Tuning a minibinder against an archaeal response regulator

Target sequence: MKKIVMVVDDDGEVRKTLVDVLSSFFEVIEASSGEAAVKLFCKHTPHVILMDIAMPGMSGIEATRKIKEKHPRAKVIGLSAYHDTRGQEMLKAGAREVLPKPASLAVLLERIRWHLEHNNNNKRD

Starting binder sequence: MTLEELRERARELAADPDADVAEIIAVLRAIRRLIREAKDPERRAELKAVKAGIIKELVEGERERRR

Predicted complex (target, then binder):
Amino acid sequence: MKKIVMVVDDDGEVRKTLVDVLSSFFEVIEASSGEAAVKLFCKHTPHVILMDIAMPGMSGIEATRKIKEKHPRAKVIGLSAYHDTRGQEMLKAGAREVLPKPASLAVLLERIRWHLEHNNNNKRD
Amino acid sequence: MTLEELRERARELAADPDADVAEIIAVLRAIRRLIREAKDPERRAELKAVKAGIIKELVEGERERRR
């Protein structure tokens, strides 16, 4: 049974590429806005969320806060653009980790798998 | 960027453990553009098959690095 990963990014080329690549490893659902991500989380309860921080309207920070408020166990990985300094805000909103954009495919897959295998925020070897 | 250049770029990215997602996005964006602009159904189907092959190469490159 494949785990479900949700990809949230308003940039269609970024989002479609992540779906194309990650679908070989996971079941992937997508959202093009923070608002859509909140609604789809309630419907599908994905195991891990890749949440872009900088989106028009509802930011990834606010979307993460709203998801974690209702679903405290939700596993959110924030995606931070190179010049974006809001990583700490994303962590405070409840993200388990923030990865840079760009990041290698290898790093992205490693971090997704790690969070799928660890059900709490405690660090394990 | 030509189709052959895209195929070559994809092979380079699949072999590079430090290849970032931004470069993968650029390759897939370019092939999606070629697919959208193709007027011949046979050419469009060929381009879709090339895109699928590129994705497969990228995935296999990652699998080989896991060990």
């Amino acid at each position: 049974m494949k785990k479900i990963v949700m990809v949230v990014d308003d940039d269609g080329e970024v989002r479609k590429t992540l779906v194309d690549v990650l679908s070989s490893f996971f079941e992937v659902i997508e959202a093009s806005s923070g608002e859509a991500a909140v609604k789809l989380f309630c419907k599908h309860t994905p195991h891990v969320i890749l949440m872009d921080i900088a989106m028009p309207g509802m930011s990834g920070i606010e979307a993460t806060r709203k998801i974690k408020e209702k679903h405290p166990r939700a596993k959110v990985i924030g995606l931070s653009a190179y010049h974006d300094t809001r990583g700490q805000e994303m962590l405070k909103a409840g993200a388990r980790e923030v990865l840079p954009k760009p990041a290698s495919l290898a790093v992205l897959l490693e971090r997704i798998r790690w969070h799928l295998e660890h059900n709490n925020n405690n660090k394990r070897d | 960027m030509t189709l052959e250049e895209l195929r070559e770029r994809a092979r380079e990215l699949a072999a590079d453990p430090d290849a970032d997602v931004a470069e993968i996005i650029a390759v897939l964006r370019a092939i999606r553009r070629l697919i959208r602009e193709a007027k011949d159904p046979e050419r469009r189907a060929e381009l879709k098959a090339v895109k699928a092959g590129i994705i497969k190469e990228l995935v296999e490159g990652e699998r080989e690095r896991r060990r």

The target is a response regulator from Archaea, possibly just one domain of it, and the binder is a helical protein of 67 residues. The site has two neighboring parts. One is a helical stretch of the target from Glu13 to Phe25, where charged and polar residues (Glu13, Lys16, Thr17, Asp20) mix with nonpolar ones. The other is the target's loop of Pro102, Ala103 and Ser104, together with the following helix, which carries Leu105, Ala106, Leu109 and Arg113.

The binder meets this surface with its second and third helices and the loop leading into helix 2. Each variant mutates the best binder so far, called the template, and is compared with it. All structures and binding effects here are computed estimates, and none has been tested by experiment.

Variant 1 combines Lys51Arg and Glu62Thr, both in helix 3. Lys51 forms a salt bridge with the target's Asp20, while Glu62 lies against the target's Leu105, Ala106 and Leu109. In terms of predicted binding, the pair is a large step backward from the template. The model cannot place this binder reliably, so there are no new contacts to read. Threonine may be too short to cover the nonpolar patch, or arginine may fit poorly, but the two effects cannot be separated.

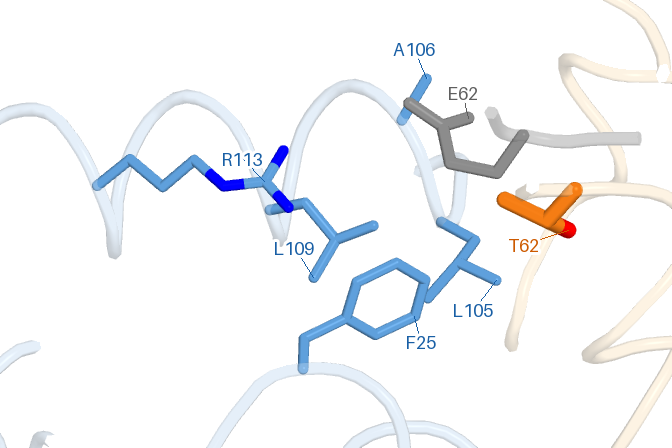
Glu62Thr near the target's Leu105, Ala106 and Leu109, with the old side chain in gray, the new one in orange and target residues in blue. In every panel, a dashed line is a polar contact in that particular model; only those that persist from model to model count as bonds in the text.

Variant 2 carries Val21Thr and Arg29Lys in helix 2. Val21 makes a backbone-to-backbone hydrogen bond with the target's Ala103 and touches its Leu105, and Arg29 rests against the target's Glu13. The way I read the prediction, the pair is a gain for binding, and it becomes the template. Thr21 gives up the Leu105 contact but keeps the backbone bond and adds another hydrogen bond to the Ala103 backbone. Lys29 stays on Glu13, and the binder's Ala22 now meets the target's Pro102. The new hydrogen bond is a plausible cause, though this variant alone cannot assign credit.

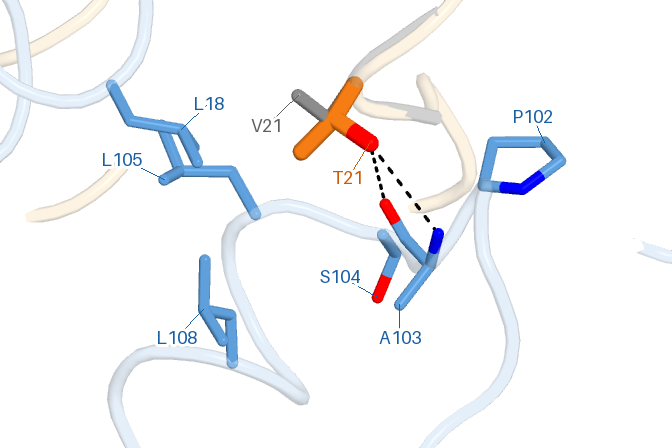
Val21Thr beside the target's Pro102, Ala103, Ser104 and Leu105.

Variant 3 is Leu28Arg, replacing a helix 2 leucine that sits against the target's Thr17. When it is introduced, the modeled complex is much weaker. Arg28 forms salt bridges with the target's Glu13 and Asp20 and a hydrogen bond to Thr17, and the binder's Ile55 reaches the target's Val21. However, the binder's Ile24, Ile25 and Arg32 lose their contacts with the target's Leu105, Glu13 and Lys16, respectively. The new charge probably crowds Arg32, which already pairs with the same acids, and disturbs the surrounding fit.

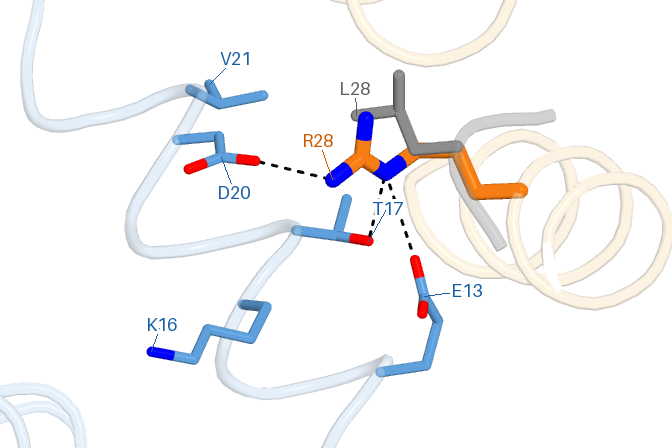
Leu28Arg among the target's Glu13, Thr17 and Asp20.

Variant 4 is Ile55Lys, at a helix 3 position that leans on the target's Asp20. In terms of computed binding, it falls far behind the template. Lys55 still touches Asp20, but it hydrogen bonds to the backbone and forms no salt bridge. The binder's Ile25, Glu62 and Arg63 also lose contact with the target's Glu13, Leu105 and Phe25, respectively. This spot seems to need a compact nonpolar group, despite the nearby acid.

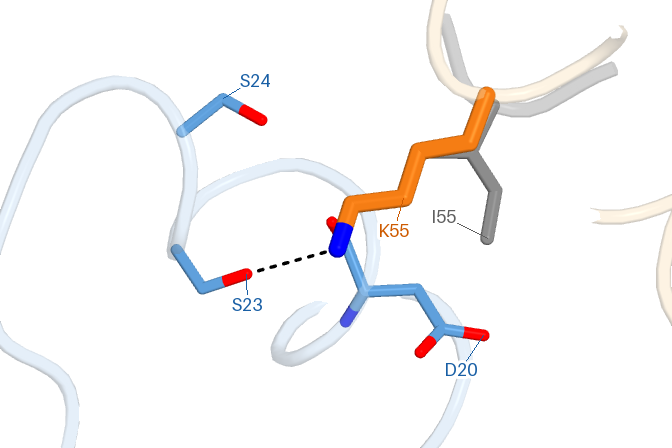
Ile55Lys next to the target's Asp20, Ser23 and Ser24.

Variant 5 is Arg66His, near the end of helix 3, where the arginine touches the target's Arg113 and brings like charges together. As I see it, this is a non-event for predicted binding, and the template stays. His66 only grazes the target's Ala106 and Arg113. Any relief from repulsion may be offset by the lost contact, or the position may simply matter little.

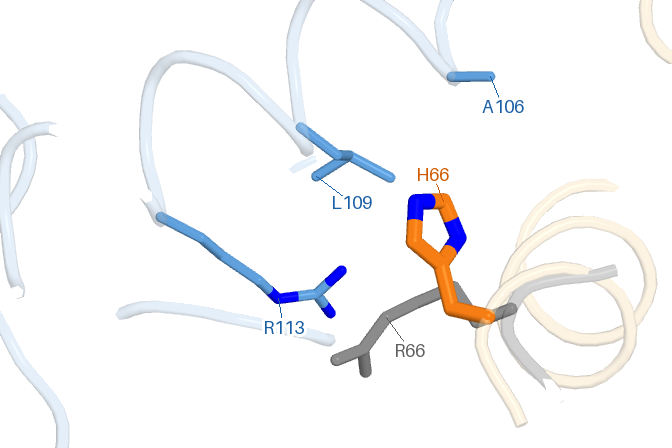
Arg66His near the target's Ala106, Leu109 and Arg113.

Variant 6 is Ala19Val, in the loop before helix 2, where alanine only brushes the target's Ser104 and Leu105. With it in place, the complex is predicted to be tighter, so it joins the template. Val19 makes a backbone-to-backbone hydrogen bond with Leu105. The binder's Thr21 now touches Leu105 too, and its Ile24 meets the target's Thr17. A valine side chain cannot hydrogen bond, so it probably helps by settling the loop into a shape that suits the target's backbone.

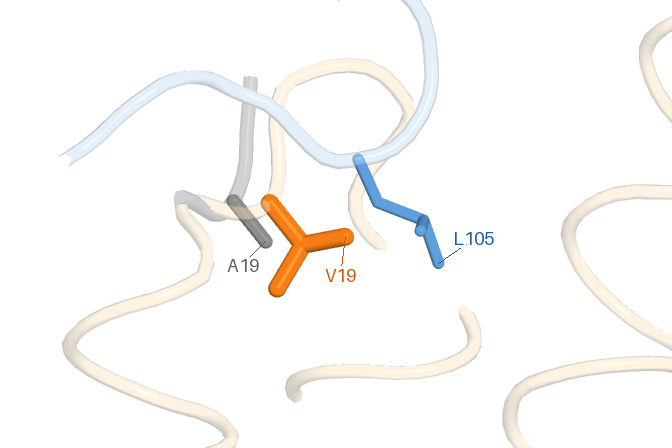
Ala19Val beside the target's Leu105.

Variant 7 pairs Leu28Phe with Lys29Gly, changing helix 2 residues that touch the target's Thr17 and Glu13, respectively. In terms of modeled binding, this is a step backward. Phe28 spreads over the target's Thr17, Asp20 and Val21, while Gly29 hardly reaches Glu13. The binder's Glu62 gains a salt bridge with the target's Arg113, but its Val59 and Arg63 lose their hold on the target's Ser24. The ring may displace helix 3, or glycine may destabilize helix 2; neither mutation is tested alone.

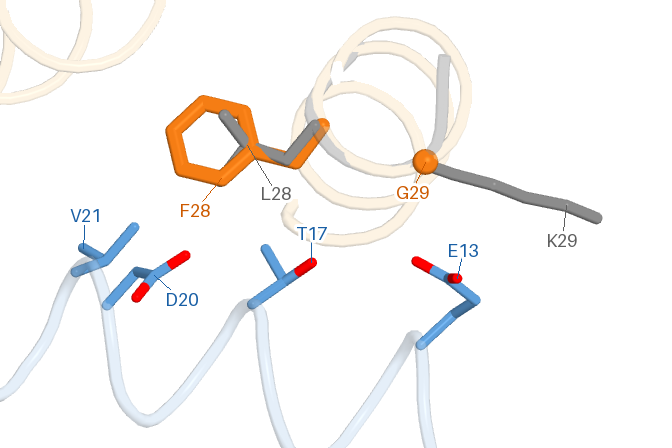
Leu28Phe and Lys29Gly facing the target's Glu13, Thr17, Asp20 and Val21.

Variant 8 is Ile25Val, trimming a helix 2 side chain that nestles against the target's Glu13, Val14 and Thr17. To my eye, the prediction is a gain for binding, and Val25 is carried forward. It keeps the same partners, while the binder's Thr21 slips off the target's Leu105. The contacts do not explain the improvement, although a smaller side chain may sit more comfortably here.

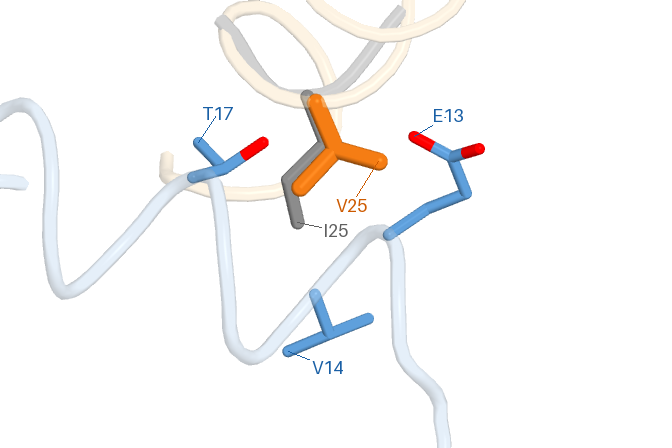
Ile25Val against the target's Glu13, Val14 and Thr17.

Variant 9 is Lys29Ile, removing the lysine that lies along the target's Glu13. When it is introduced, the computed complex is weaker. Ile29 still touches Glu13, but the binder's Val25 no longer does. A long, positive side chain probably suits this acidic neighbor better than a branched nonpolar one, even without a salt bridge.

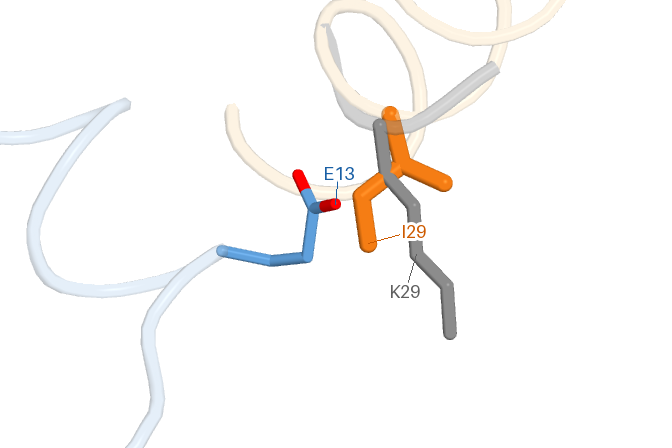
Lys29Ile beside the target's Glu13.

Variant 10 combines Asp20Ser and Arg66Ala. The binder's Asp20, in the loop, touches the target's Pro102, and Arg66 lies against the target's Arg113. For predicted binding, the pair is neither a gain nor a loss, so the template stays. Ser20 skims the target's Ala103, Ser104 and Leu105, and Ala66 makes no lasting contact. Either both original side chains contribute little or the two effects cancel.

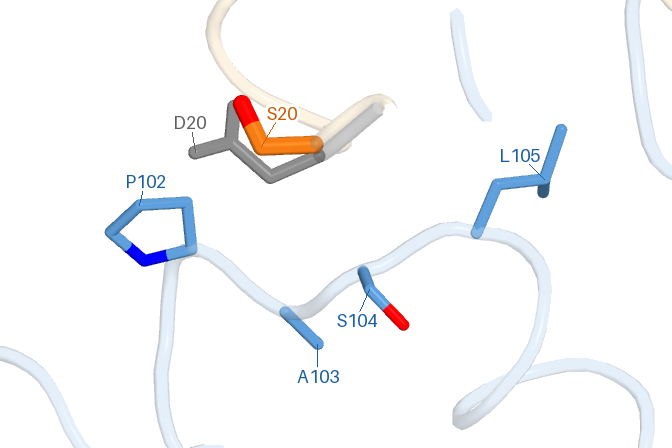
Asp20Ser near the target's Pro102, Ala103, Ser104 and Leu105.

Variant 11 is Arg67Gln, at the binder's last residue, which has no persistent contact with the target. I read it as a non-event for modeled binding, and it is not kept. Gln67 also stays clear of the target, so the lost charge probably has little to act on.

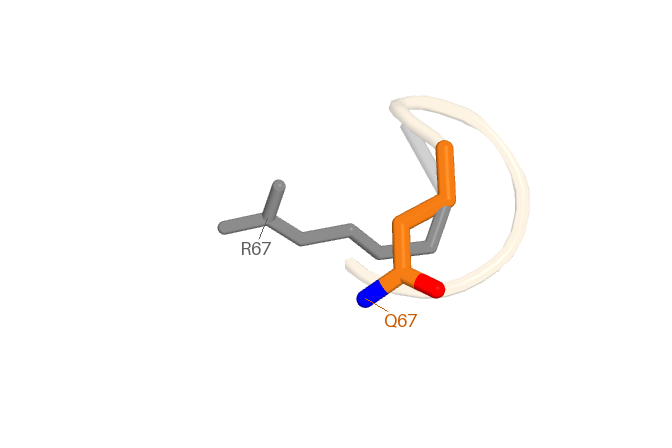
Arg67Gln, with no target residue close enough to be drawn.

Variant 12 is Asp20Ser alone, again replacing the aspartate that touches the target's Pro102. With this mutation, the predicted complex is essentially no different, and the template stays. Ser20 makes only glancing contact with the target's loop and Leu105. The aspartate therefore looks dispensable, which suggests that Arg66Ala was also close to neutral in variant 10.

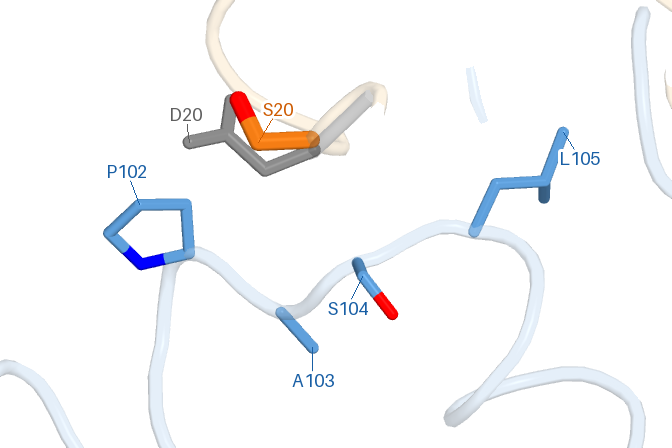
Asp20Ser alongside the target's Pro102 through Leu105.

Variant 13 is Ala22Met, early in helix 2, where alanine rests on the target's Pro102. In terms of expected binding, it is a step back from the template. Met22 touches the same proline and finds no new partner. The contacts offer no clear reason, but a long, flexible side chain may be a burden where a methyl group is enough.

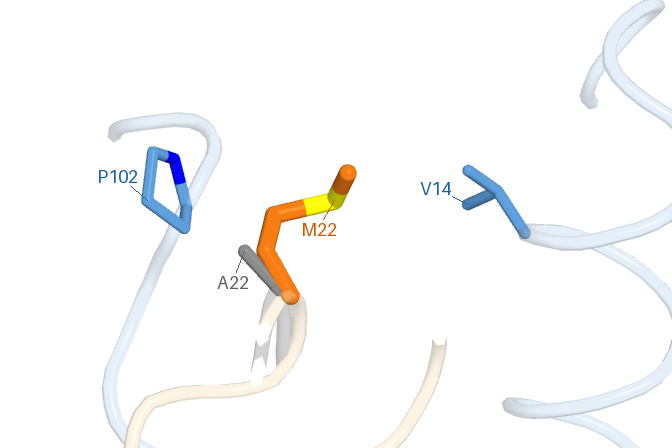
Ala22Met near the target's Val14 and Pro102.

Variant 14 is Asp20Val, another replacement for the loop aspartate beside the target's Pro102. The way I see it, the computed effect on binding is negligible, and the template keeps Asp20. Val20 lies against the target's Pro102, Ala103 and Ser104, while the binder's Val19 and Thr21 add contacts with Leu105 and Ala103, respectively. Aspartate, serine and valine fare alike, so this loop may depend mainly on its backbone hydrogen bonds.

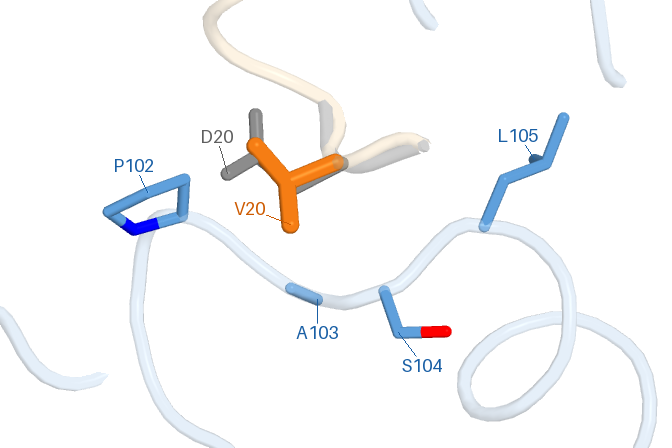
Asp20Val against the target's Pro102, Ala103 and Ser104.

Variant 15 is Arg36Gln, replacing a helix 2 arginine that forms a salt bridge with the target's Glu13. When it is introduced, the modeled complex is about as tight as before, and the template stays. Gln36 has no stable contact with the target. The lost bridge is probably cheap because exposed ion pairs compete with water, and the binder's Arg32 also pairs with Glu13.

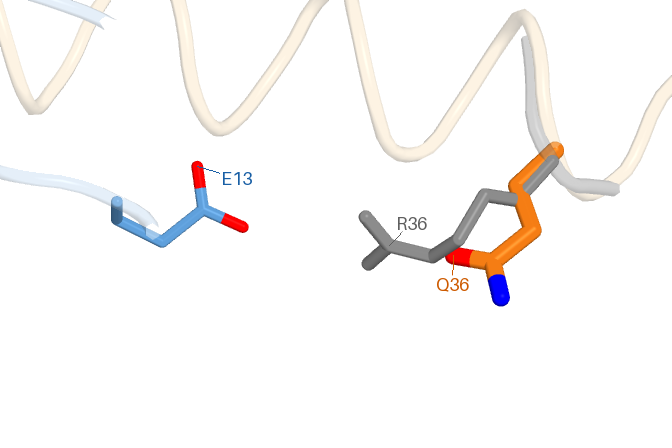
Arg36Gln near the target's Glu13.

Variant 16 is Lys29Arg, restoring the starting residue where lysine touches the target's Glu13. In terms of predicted binding, it is level with the template, which keeps Lys29. Arg29 makes the same contact, so either long, positive side chain seems to serve. This points to Val21Thr as the likely source of the gain in variant 2, although the template has changed since then.

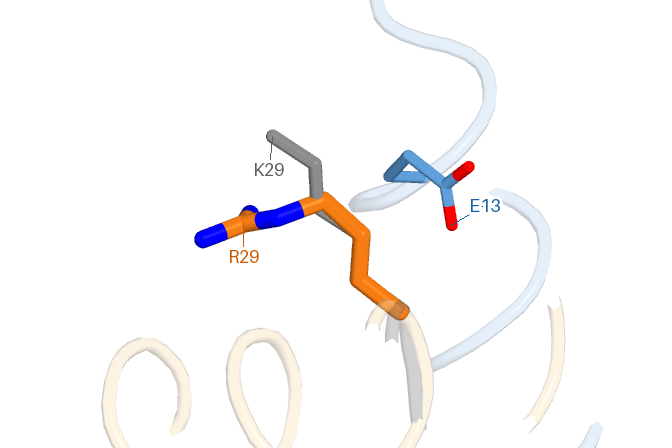
Lys29Arg beside the target's Glu13.

Variant 17 is Ile24Thr, at a helix 2 position that spans the target's Thr17 and Leu105. As I read the model, it is a large loss for binding. Thr24 keeps the Thr17 contact but no longer reaches Leu105. Isoleucine appears to link the two parts of the site, a job for which threonine is probably too short and too polar.

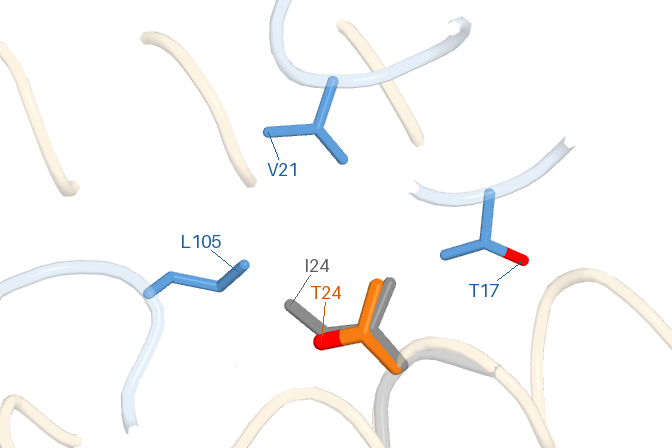
Ile24Thr among the target's Thr17, Val21 and Leu105.

Variant 18 is Ile55His, again changing the helix 3 isoleucine that leans on the target's Asp20. With it in place, the complex is predicted to be much weaker. His55 touches the target's Asp20 and Val21 and hydrogen bonds to the Asp20 backbone, while the binder's Arg66 loses contact with the target's Arg113. As with lysine, a backbone hydrogen bond apparently cannot make up for the loss of isoleucine's nonpolar shape.

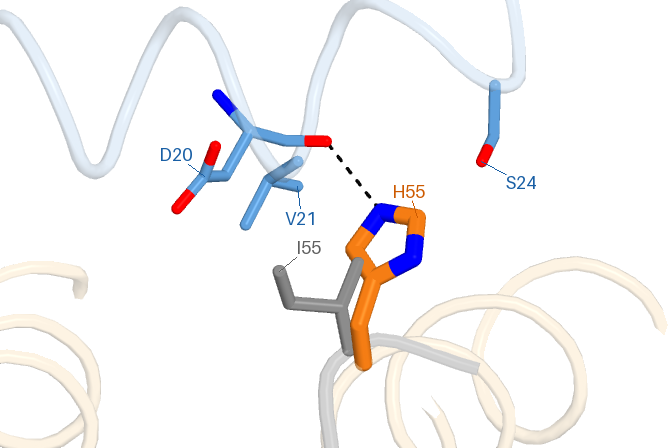
Ile55His next to the target's Asp20, Val21 and Ser24.

Variant 19 is Arg66Lys, replacing the helix 3 arginine that lies against the target's Arg113. For computed binding, it is neither a gain nor a loss, and it is not kept. Lys66 still holds a positive charge near Arg113 but no longer rests against it. With histidine and alanine also tolerated, neither the contact nor the repulsion seems to count for much.

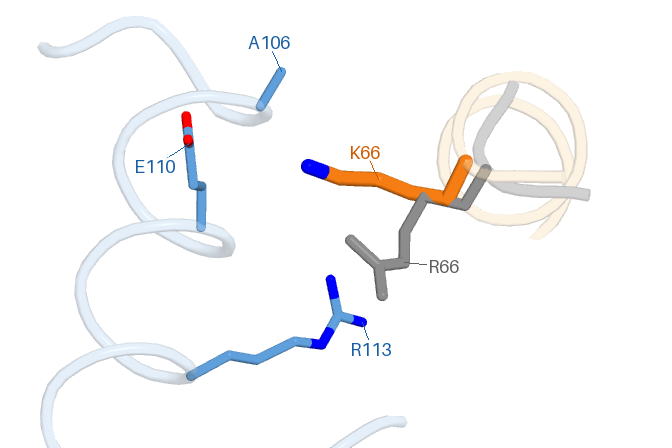
Arg66Lys near the target's Ala106, Glu110 and Arg113.

The best design overall is variant 8, which carries Ala19Val, Val21Thr, Ile25Val and Arg29Lys. It is predicted to bind far better than the starting design, and its interface is modeled with confidence.

Final binder sequence: MTLEELRERARELAADPDVDTAEIVAVLKAIRRLIREAKDPERRAELKAVKAGIIKELVEGERERRR

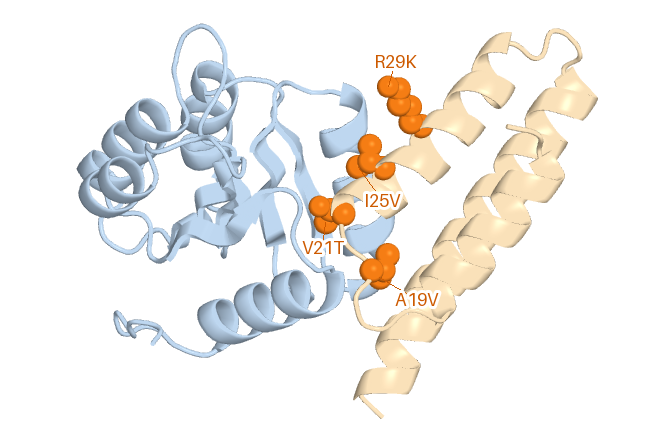
The final complex, with the target in pale blue, the binder in pale orange and the side chains that differ from the start as orange spheres.

So what does this target want? The predictions favor a binder that hydrogen bonds to the backbone of the target's Ala103 and Leu105, here through Thr21 and Val19, with a small Ala22 against the target's Pro102. They also favor aliphatic side chains along the target's first helical stretch: Ile24 bridging its Thr17 and Leu105, a compact Val25 at its Val14, Leu28 on its Thr17 and Ile55 on its Asp20. Beside the target's Glu13, they favor lysine or arginine at binder position 29.

The binder's Arg32, which pairs with the target's Glu13 and Asp20, and its Val59 and Arg63, near the target's Ser24 and Phe25, complete the modeled interface but were never mutated. Lys51 and Glu62 are best kept for now, since changing them together is predicted to be very costly. Binder positions 20, 36, 66 and 67 tolerate the replacements tried.

Above all, the predictions argue against the polar or charged replacements at binder positions 24, 28 and 55, even when they create salt bridges or hydrogen bonds, and against methionine at 22 or isoleucine at 29. On this surface they favor well-fitted nonpolar side chains and backbone hydrogen bonds over simply adding contacts.